Editing a nanobody against a RelE/ParE family toxin

The target is a RelE/ParE family toxin from a type II toxin-antitoxin system of Burkholderiaceae, possibly one domain of the full protein. Every structure and outcome here is a prediction, and none rests on a binding experiment.

Target sequence: MIRVDFAETFVERLEAISKFILEQQDALSAPQRMDDLWEQIFRFRDLVMIHPQLGRPAEFLATQSIEGQTRLDKLKRLASEAGVPDFREYVLRSHVILYAHSETRAIVISIRHQRELGYAPPGD

Starting nanobody: QVQLQESGGGLVQPGGSLTLSCAASGYISDDASIGWFRQAPGKENEGVAAIRIAINRPTYADSVKGRFTISRDNAKDTVYLRMNSLKPEDTAIYYCASQKRYRWTASNVDYWGQGTQVTVSS

The predicted pose of the binder on its target:
Amino acid sequence: MIRVDFAETFVERLEAISKFILEQQDALSAPQRMDDLWEQIFRFRDLVMIHPQLGRPAEFLATQSIEGQTRLDKLKRLASEAGVPDFREYVLRSHVILYAHSETRAIVISIRHQRELGYAPPGD
Amino acid sequence: QVQLQESGGGLVQPGGSLTLSCAASGYISDDASIGWFRQAPGKENEGVAAIRIAINRPTYADSVKGRFTISRDNAKDTVYLRMNSLKPEDTAIYYCASQKRYRWTASNVDYWGQGTQVTVSS
């Protein structure tokens, strides 16, 4: 089994998702949806510990901005320096997880809703 | 079988500080949270602070935010609650607990400690 860590960026995105879930539904259903999301996240972690190539290769579509390209280059450099050069996505029920890995470890970088394109080009 | 043992309670004057410890023995999955509840006389259990182990992320009740700090020592399987600027309304039995569910609420707790008394009085 390989080591899997959660980056601070993942935690920040998960907190934003949690706030969104809590604000959109009545109080009765939101806790169950958060439990379901956490179960999916930990099931993904357990699978990646055994199969680091579980997700699909991440496609970083070209960005039209210098700022976007700079952030992508920084991310790739940091991942390479951490020894996790392979970027992948894993699709949950309603969300997508971005992680980077090698043969011996993985870092879970971010999470987004499937229909959340954000402010970046598709594929971010 | 998980066992949780609290220590560090006592009598303190308003404005004072205490640090509670919770020693955990047995297996606690890192997809659980560990943290603290309190029960004041005649009141129901109130969630105080918790940390989700896998992501090392603390959460706090609004009534203690900015005054209390939860932390965890992985090497010793020990969770700490540093309590500063204590008020009489912080007087309660403090319980260490662990649970897997998202909401930090007494009904979701899988394992309870025995409790330690904190009394804030002049």
């Amino acid at each position: 089994m390989i080591r899997v860590d959660f980056a601070e960026t993942f935690v920040e995105r998960l907190e934003a998702i949690s706030k969104f879930i809590l604000e959109q539904q009545d109080a009765l259903s939101a806790p169950q949806r958060m439990d379901d999301l956490w179960e999916q996240i930990f099931r993904f972690r357990d699978l990646v510990m055994i199969h680091p190539q579980l997700g699909r290769p991440a496609e970083f579509l070209a960005t039209q901005s210098i700022e976007g390209q700079t952030r992508l280059d920084k991310l790739k450099r940091l991942a390479s320096e951490a020894g996790v050069p392979d970027f992948r996505e894993y699709v949950l029920r309603s969300h997508v997880i971005l992680y980077a890995h090698s043969e011996t470890r993985a870092i879970v970088i971010s999470i987004r809703h499937q229909r959340e394109l954000g402010y970046a080009p598709p594929g971010d | 079988q998980v066992q949780l043992q609290e220590s560090g309670g006592g009598l303190v004057q308003p404005g004072g500080s205490l640090t509670l410890s919770c020693a955990a023995s047995g297996y606690i999955s890192d997809d659980a949270s560990i943290g603290w509840f309190r029960q004041a006389p005649g009141k129901e259990n109130e969630g105080v602070a918790a940390i989700r182990i896998a992501i090392n992320r603390p959460t706090y009740a609004d009534s203690v935010k900015g005054r209390f700090t939860i932390s965890r020592d992985n090497a010793k399987d020990t969770v700490y609650l540093r309590m500063n600027s204590l008020k009489p309304e912080d007087t309660a039995i403090y319980y260490c607990a662990s649970q897997k569910r998202y909401r930090w609420t007494a009904s979701n707790v899988d394992y309870w400690g025995q409790g330690t008394q904190v009394t804030v009085s002049s």

Residues are numbered sequentially along each chain, not by an antibody scheme. The starting nanobody meets a largely helical surface with all three binding loops. In CDR1, Asp30 forms a salt bridge with target Arg45, and Asp31 rests against target Phe42. In CDR2, Arg52 lies on target Trp38, Ala54 touches target Phe42, and Ile55 nestles among target Phe6, Val11 and Trp38. Nearby, Arg57 crosses target Val11 to pair with Glu15. In CDR3, Arg101 pairs with target Asp35, Tyr102 touches target Met34 and makes a backbone hydrogen bond to Asp35, and Arg103 leans on target Pro31.

Each trial edits the running best, initially this design, and is compared with it.

1. What does D31L+R52Q do, removing a charge from both CDR1 and CDR2? Result: the design ranks lower and is set aside. Leu31 keeps the contact with target Phe42 and adds Phe6, while Gln52 still meets target Trp38. The nanobody sits in a different pose, however, so leucine's extra hydrophobic contact belongs to a rearranged interface and is no simple gain.

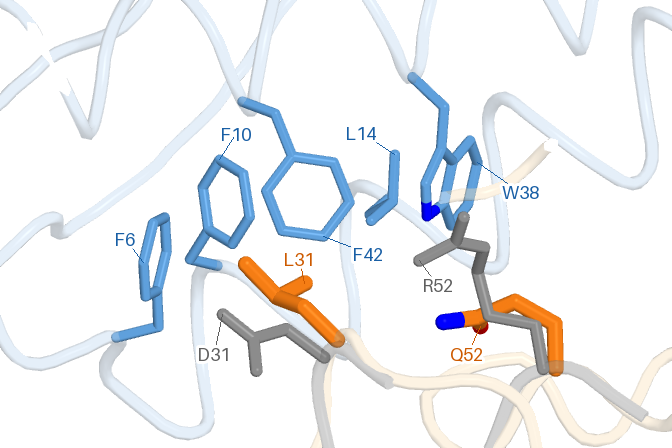
D31L+R52Q near target Phe6, Trp38 and Phe42, with the old binder laid onto the new pose; in the close-ups, old side chains are gray, new ones orange and target residues blue. Dashes in these pictures mark polar contacts in a single prediction; only those that persist from model to model count as bonds in the text.

2. How does the nanobody respond to R52T+Y102D, which shortens a side chain in CDR2 and another in CDR3? Result: predicted affinity falls sharply. No reliable pose emerges, so the new contacts cannot be read. Arg52 had covered target Trp38 and Tyr102 target Met34. Small polar replacements plausibly cover these surfaces poorly, and Asp102 could also repel target Asp35.

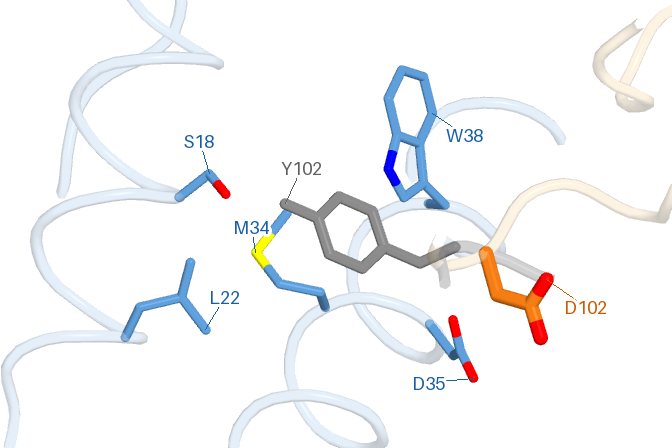
Y102D with target Met34, Asp35 and Trp38.

3. What follows from D31G+V109I, in CDR1 and CDR3? Result: the variant is less likely to bind, by the model. Its placement on the target is uncertain. Glycine removes the side chain that met target Phe42 and may loosen the loop. Val109 had no consistent target contact, though a larger residue there could act indirectly.

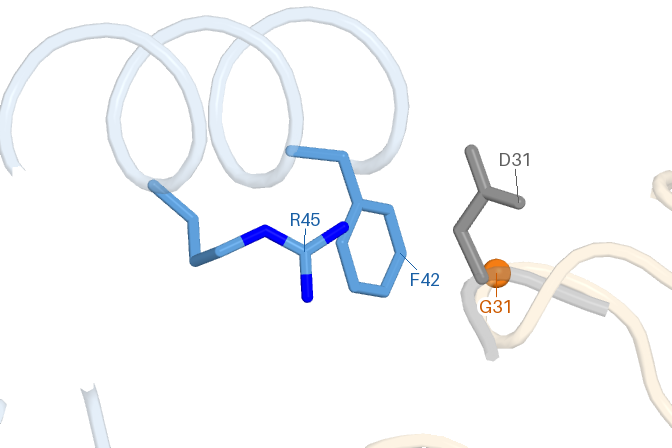
D31G with target Phe42 and Arg45.

4. What happens when D30G+I55M+R101Y changes all three loops? Result: the design ranks far lower. It finds no dependable pose. The edits remove the partners of target Arg45 and Asp35 and put a flexible methionine where isoleucine met target Phe6, Val11 and Trp38. Losing both salt bridges is a plausible cause, but the edits cannot be separated.

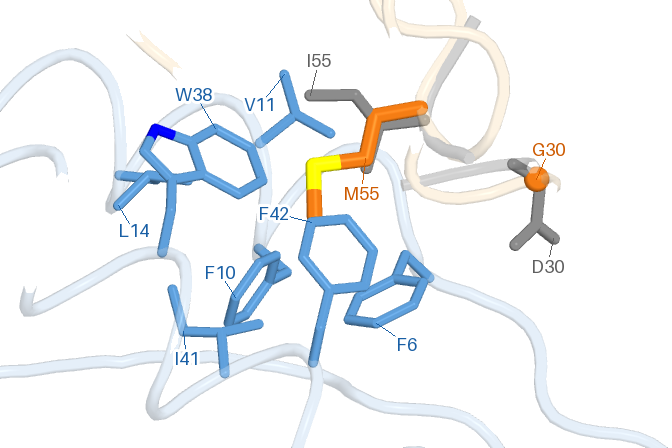
I55M and D30G with target Phe6, Val11, Trp38 and Phe42.

5. How does R52Y+Y102N fare, adding a ring to CDR2 and taking one from CDR3? Result: it is predicted to diminish binding greatly. Again the complex is too uncertain to inspect. Tyrosine could in principle stack on target Trp38, where Arg52 lay, but it lacks the positive charge that attracts an aromatic face. Asparagine offers target Met34 much less nonpolar surface than Tyr102 did.

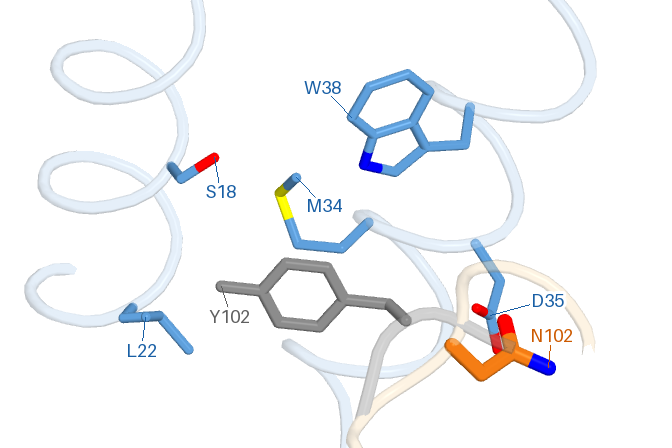
Y102N with target Met34, Asp35 and Trp38, the variant laid onto the earlier design's pose.

6. What comes of S29D+Y102W+R103L, one edit in CDR1 and two in CDR3? Result: predicted affinity rises, and this becomes the running best. Trp102 retains tyrosine's contacts, spreads onto target Leu14, Ser18 and Trp38, and hydrogen-bonds to Ser18. Leu103 touches target Leu22 as well as Pro31, while Asp29, like the serine before it, has no lasting contact. Binder Asp31 also gains a backbone hydrogen bond to target Trp38. The larger ring seems to suit this mostly nonpolar patch, although its share of the gain is not isolated.

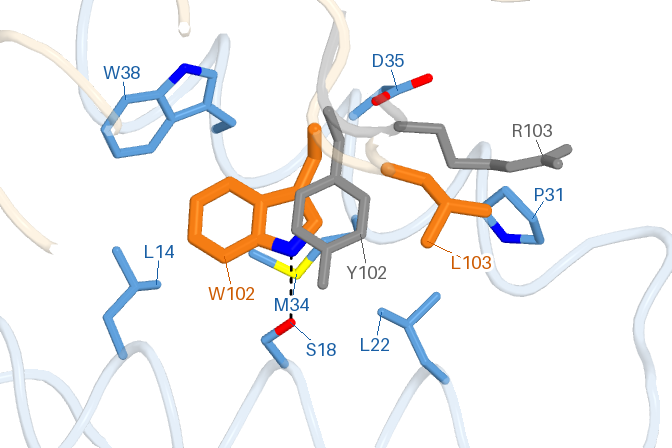
Y102W+R103L with target Leu14, Ser18, Leu22, Pro31, Met34 and Trp38.

7. What is the effect of R101K+W102M, which keeps CDR3's charge and a hydrophobic side chain? Result: the modelled interface deteriorates badly. Lys101 only grazes target Asp35, where arginine formed a salt bridge. Met102 holds target Met34, Asp35 and Trp38 but loses Leu14 and Ser18, and binder Asp31 loses its backbone hydrogen bond. Shape probably matters here: lysine lacks arginine's forked, hydrogen-bonding tip, and methionine lacks tryptophan's breadth.

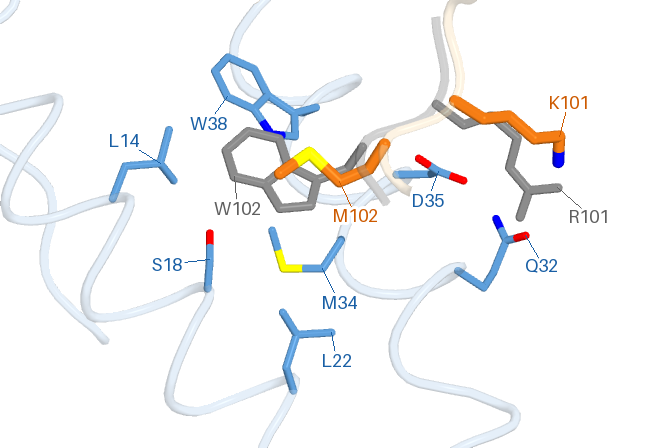
W102M and R101K with target Leu14, Ser18, Met34, Asp35 and Trp38.

8. Where does D31E+L103R lead, lengthening a CDR1 acid and restoring a CDR3 arginine? Result: the design ranks higher and takes over as the running best. Glu31 stays against target Phe42 and reaches Arg43 and Arg45 with salt bridges, though it loses the backbone bond to Trp38 and nears the like charges of Glu39 and Asp46. Arg103 keeps target Pro31 but gives up Leu22. Binder Trp102 now touches both, losing its Leu14 contact and Ser18 hydrogen bond. Glutamate's reach may help, and leucine at 103 appears dispensable.

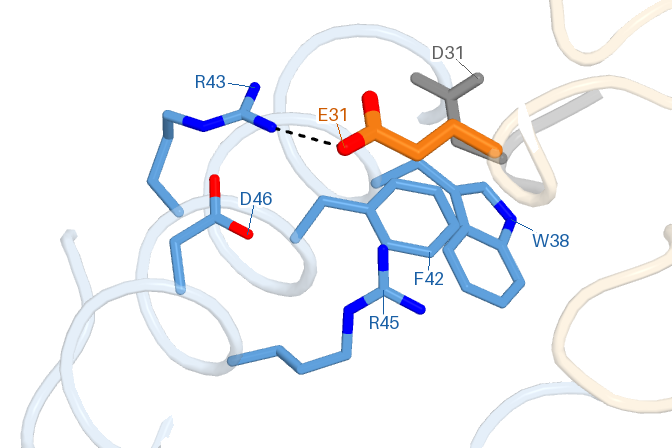
D31E with target Phe42, Arg43, Arg45 and Asp46.

9. What does R52Y+R101G do, replacing an arginine in both CDR2 and CDR3? Result: the variant is far less likely to bind, by the model. It settles into no trustworthy pose. Glycine cannot reproduce Arg101's salt bridge with target Asp35, and tyrosine changes the residue that lay on target Trp38. Either edit could contribute.

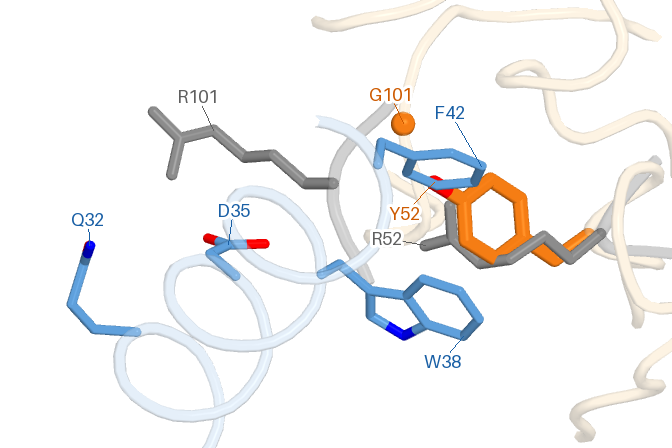
R52Y+R101G with target Asp35, Trp38 and Phe42.

10. How do the CDR1 ring and CDR2 methionine of E31Y+I55M perform? Result: predicted affinity falls. Tyr31 touches target Phe42 but forfeits the salt bridges to Arg43 and Arg45. Met55 keeps isoleucine's partners and adds target Phe10 and Leu14. Binder Lys100 gains a backbone hydrogen bond to target Trp38, and binder Trp102 trades Leu22 and Pro31 for Leu14 and the Ser18 bond. The wider hydrophobic contact may not repay the lost charge, or methionine's flexibility may carry its own cost.

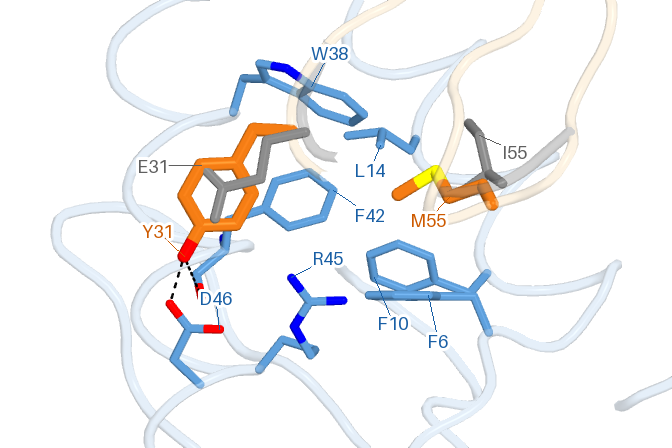
E31Y+I55M with target Phe6, Phe10, Leu14, Phe42 and Arg45.

11. What happens with D30A+R57N, neutralizing a residue in both CDR1 and CDR2? Result: the design ranks much lower. Ala30 loses the salt bridge to target Arg45, and binder Glu31 loses its own bridges too. Asn57 touches target Val11 and Trp38 but no longer pairs with Glu15. These charge pairs may anchor opposite edges of the site.

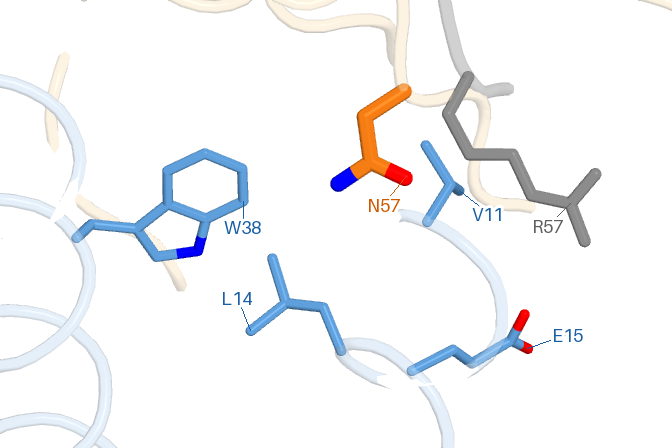
R57N with target Val11, Glu15 and Trp38.

12. What is the outcome of A54T+I55R+R101E, spanning CDR2 and CDR3? Result: it is predicted to diminish binding severely. No convincing pose is found, leaving only inference. Threonine adds bulk where Ala54 met target Phe42, Arg55 brings a charge to the nonpolar cluster of target Phe6, Val11 and Trp38, and Glu101 would face target Asp35 with the same charge.

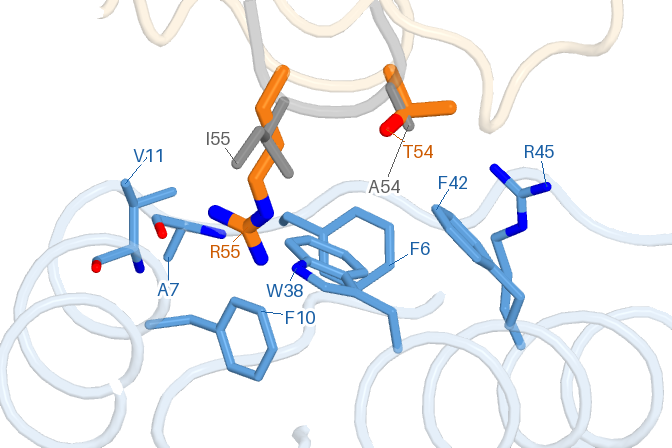
I55R and A54T with target Phe6, Val11, Trp38 and Phe42, the variant laid onto the earlier design's pose.

13. How does D30R+R57A fare, reversing a CDR1 charge and removing one from CDR2? Result: the modelled interface deteriorates. Arg30 now sits near the like-charged target Arg45, which also loses its bridge to binder Glu31. Ala57 touches target Val11 but cannot pair with Glu15. The contacts do not explain why this setback is milder than that of D30A+R57N.

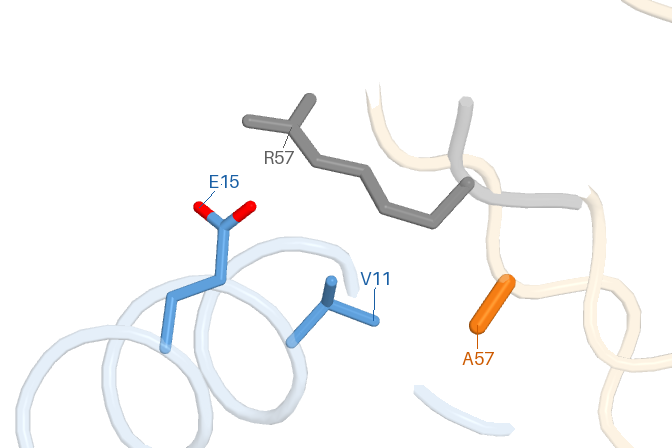
R57A with target Val11 and Glu15.

14. What does I55L+P58A bring to CDR2? Result: it is predicted to boost binding, and the variant becomes the running best. Leu55 meets the same target residues as isoleucine, Phe6, Val11 and Trp38, and position 58 has no regular contact before or after. Elsewhere, binder Lys100 gains a backbone hydrogen bond to target Trp38, and binder Trp102 recovers Leu14 and the Ser18 bond. Binder Glu31 parts from target Glu39 and Arg43, and binder Arg52 largely leaves Trp38. Different branching or a freer backbone may let the loops settle better, but the local contacts do not say which.

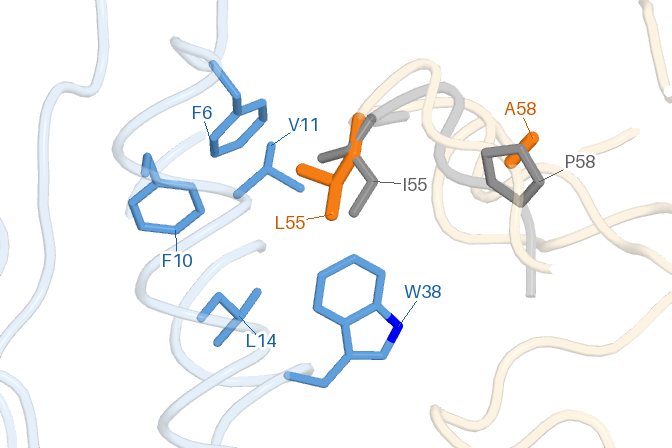
I55L+P58A with target Phe6, Val11 and Trp38.

15. What follows when D30G+R57I makes CDR1 and CDR2 less polar? Result: predicted affinity falls steeply. The salt bridges to target Arg45 and Glu15 disappear, and the pose shifts. Ile57 keeps target Val11 and adds Phe6, Phe10 and Trp38, while binder Leu55 loses Val11, Lys100 its backbone bond and Trp102 its Leu14 contact. Isoleucine seems to compete for a patch that is already occupied.

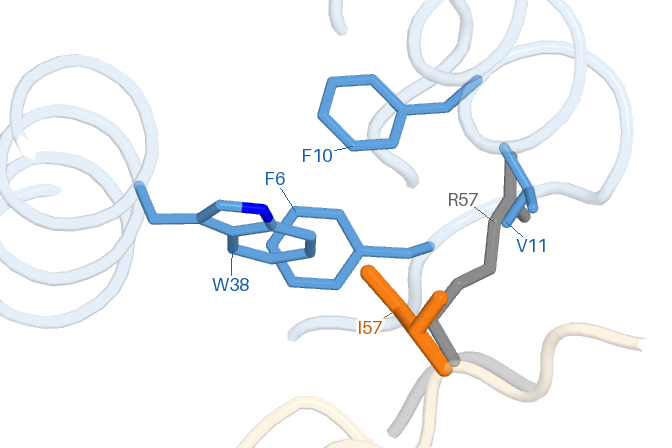
R57I with target Phe6, Phe10, Val11 and Trp38, the old binder laid onto the new pose.

16. How does R52Y+W102T do, giving CDR2 a ring and CDR3 a small hydroxyl side chain? Result: the design ranks far lower. Where Arg52 only brushed target Trp38, Tyr52 lies against Trp38 and Val11 and hydrogen-bonds to Glu15. Binder Arg57, however, abandons Glu15 for target Phe6, Ala7 and Glu8. Thr102 touches target Met34 and hydrogen-bonds to Trp38, but loses Leu14, Ser18 and the backbone bond to Asp35. The new contacts apparently cannot replace the broad ring and the salt bridge.

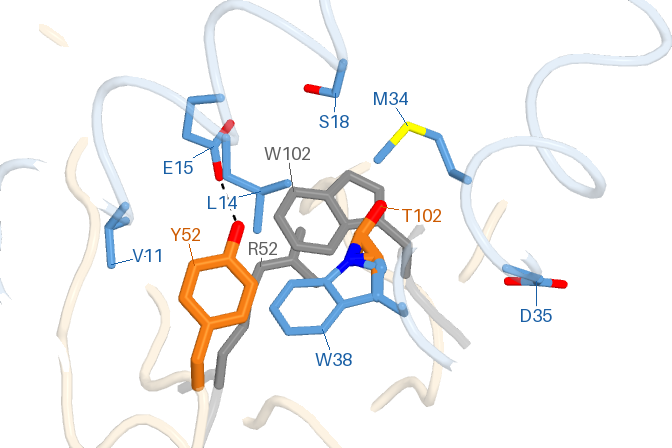
W102T and R52Y with target Leu14, Glu15, Ser18, Met34 and Trp38.

The overall best comes from trial 14 and carries S29D+D31E+I55L+P58A+Y102W. It ranks far higher than the start, and its interface is predicted with confidence.

Final nanobody: QVQLQESGGGLVQPGGSLTLSCAASGYIDDEASIGWFRQAPGKENEGVAAIRIALNRATYADSVKGRFTISRDNAKDTVYLRMNSLKPEDTAIYYCASQKRWRWTASNVDYWGQGTQVTVSS

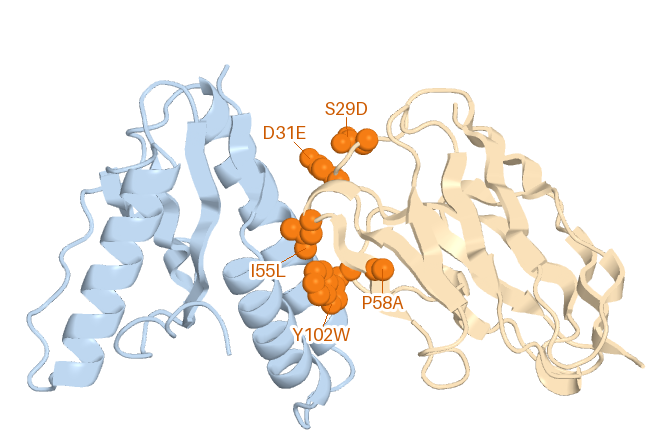
The final complex, with the target pale blue, the binder pale orange and side chains that differ from the start as orange spheres.

What does this target want from a binder? The predictions favor a hydrophobic core framed by matched charges. In the core, a broad tryptophan at 102 covers target Leu14, Met34 and Trp38 and hydrogen-bonds to Ser18. Leucine at 55 fits against target Phe6, Val11 and Trp38, alanine at 54 meets Phe42, and binder Lys100 adds a backbone bond to Trp38. Around them, the favored pairs are binder Asp30 with target Arg45, binder Arg57 with target Glu15, and binder Arg101 with target Asp35. Binder Arg103 rests on target Leu22 and Pro31. Position 31 does best with glutamate beside target Phe42, although its salt bridges do not persist and target Asp46 remains close.

The predictions argue against removing or reversing the paired charges, shrinking residue 102, putting a charge at 55, or trading salt bridges for extra hydrophobic contact. Every variant that replaces binder Arg52 also ranks lower, though its final contact is faint. Because edits always come in groups, these preferences are inferred from recurring patterns, and none is established for a single residue alone.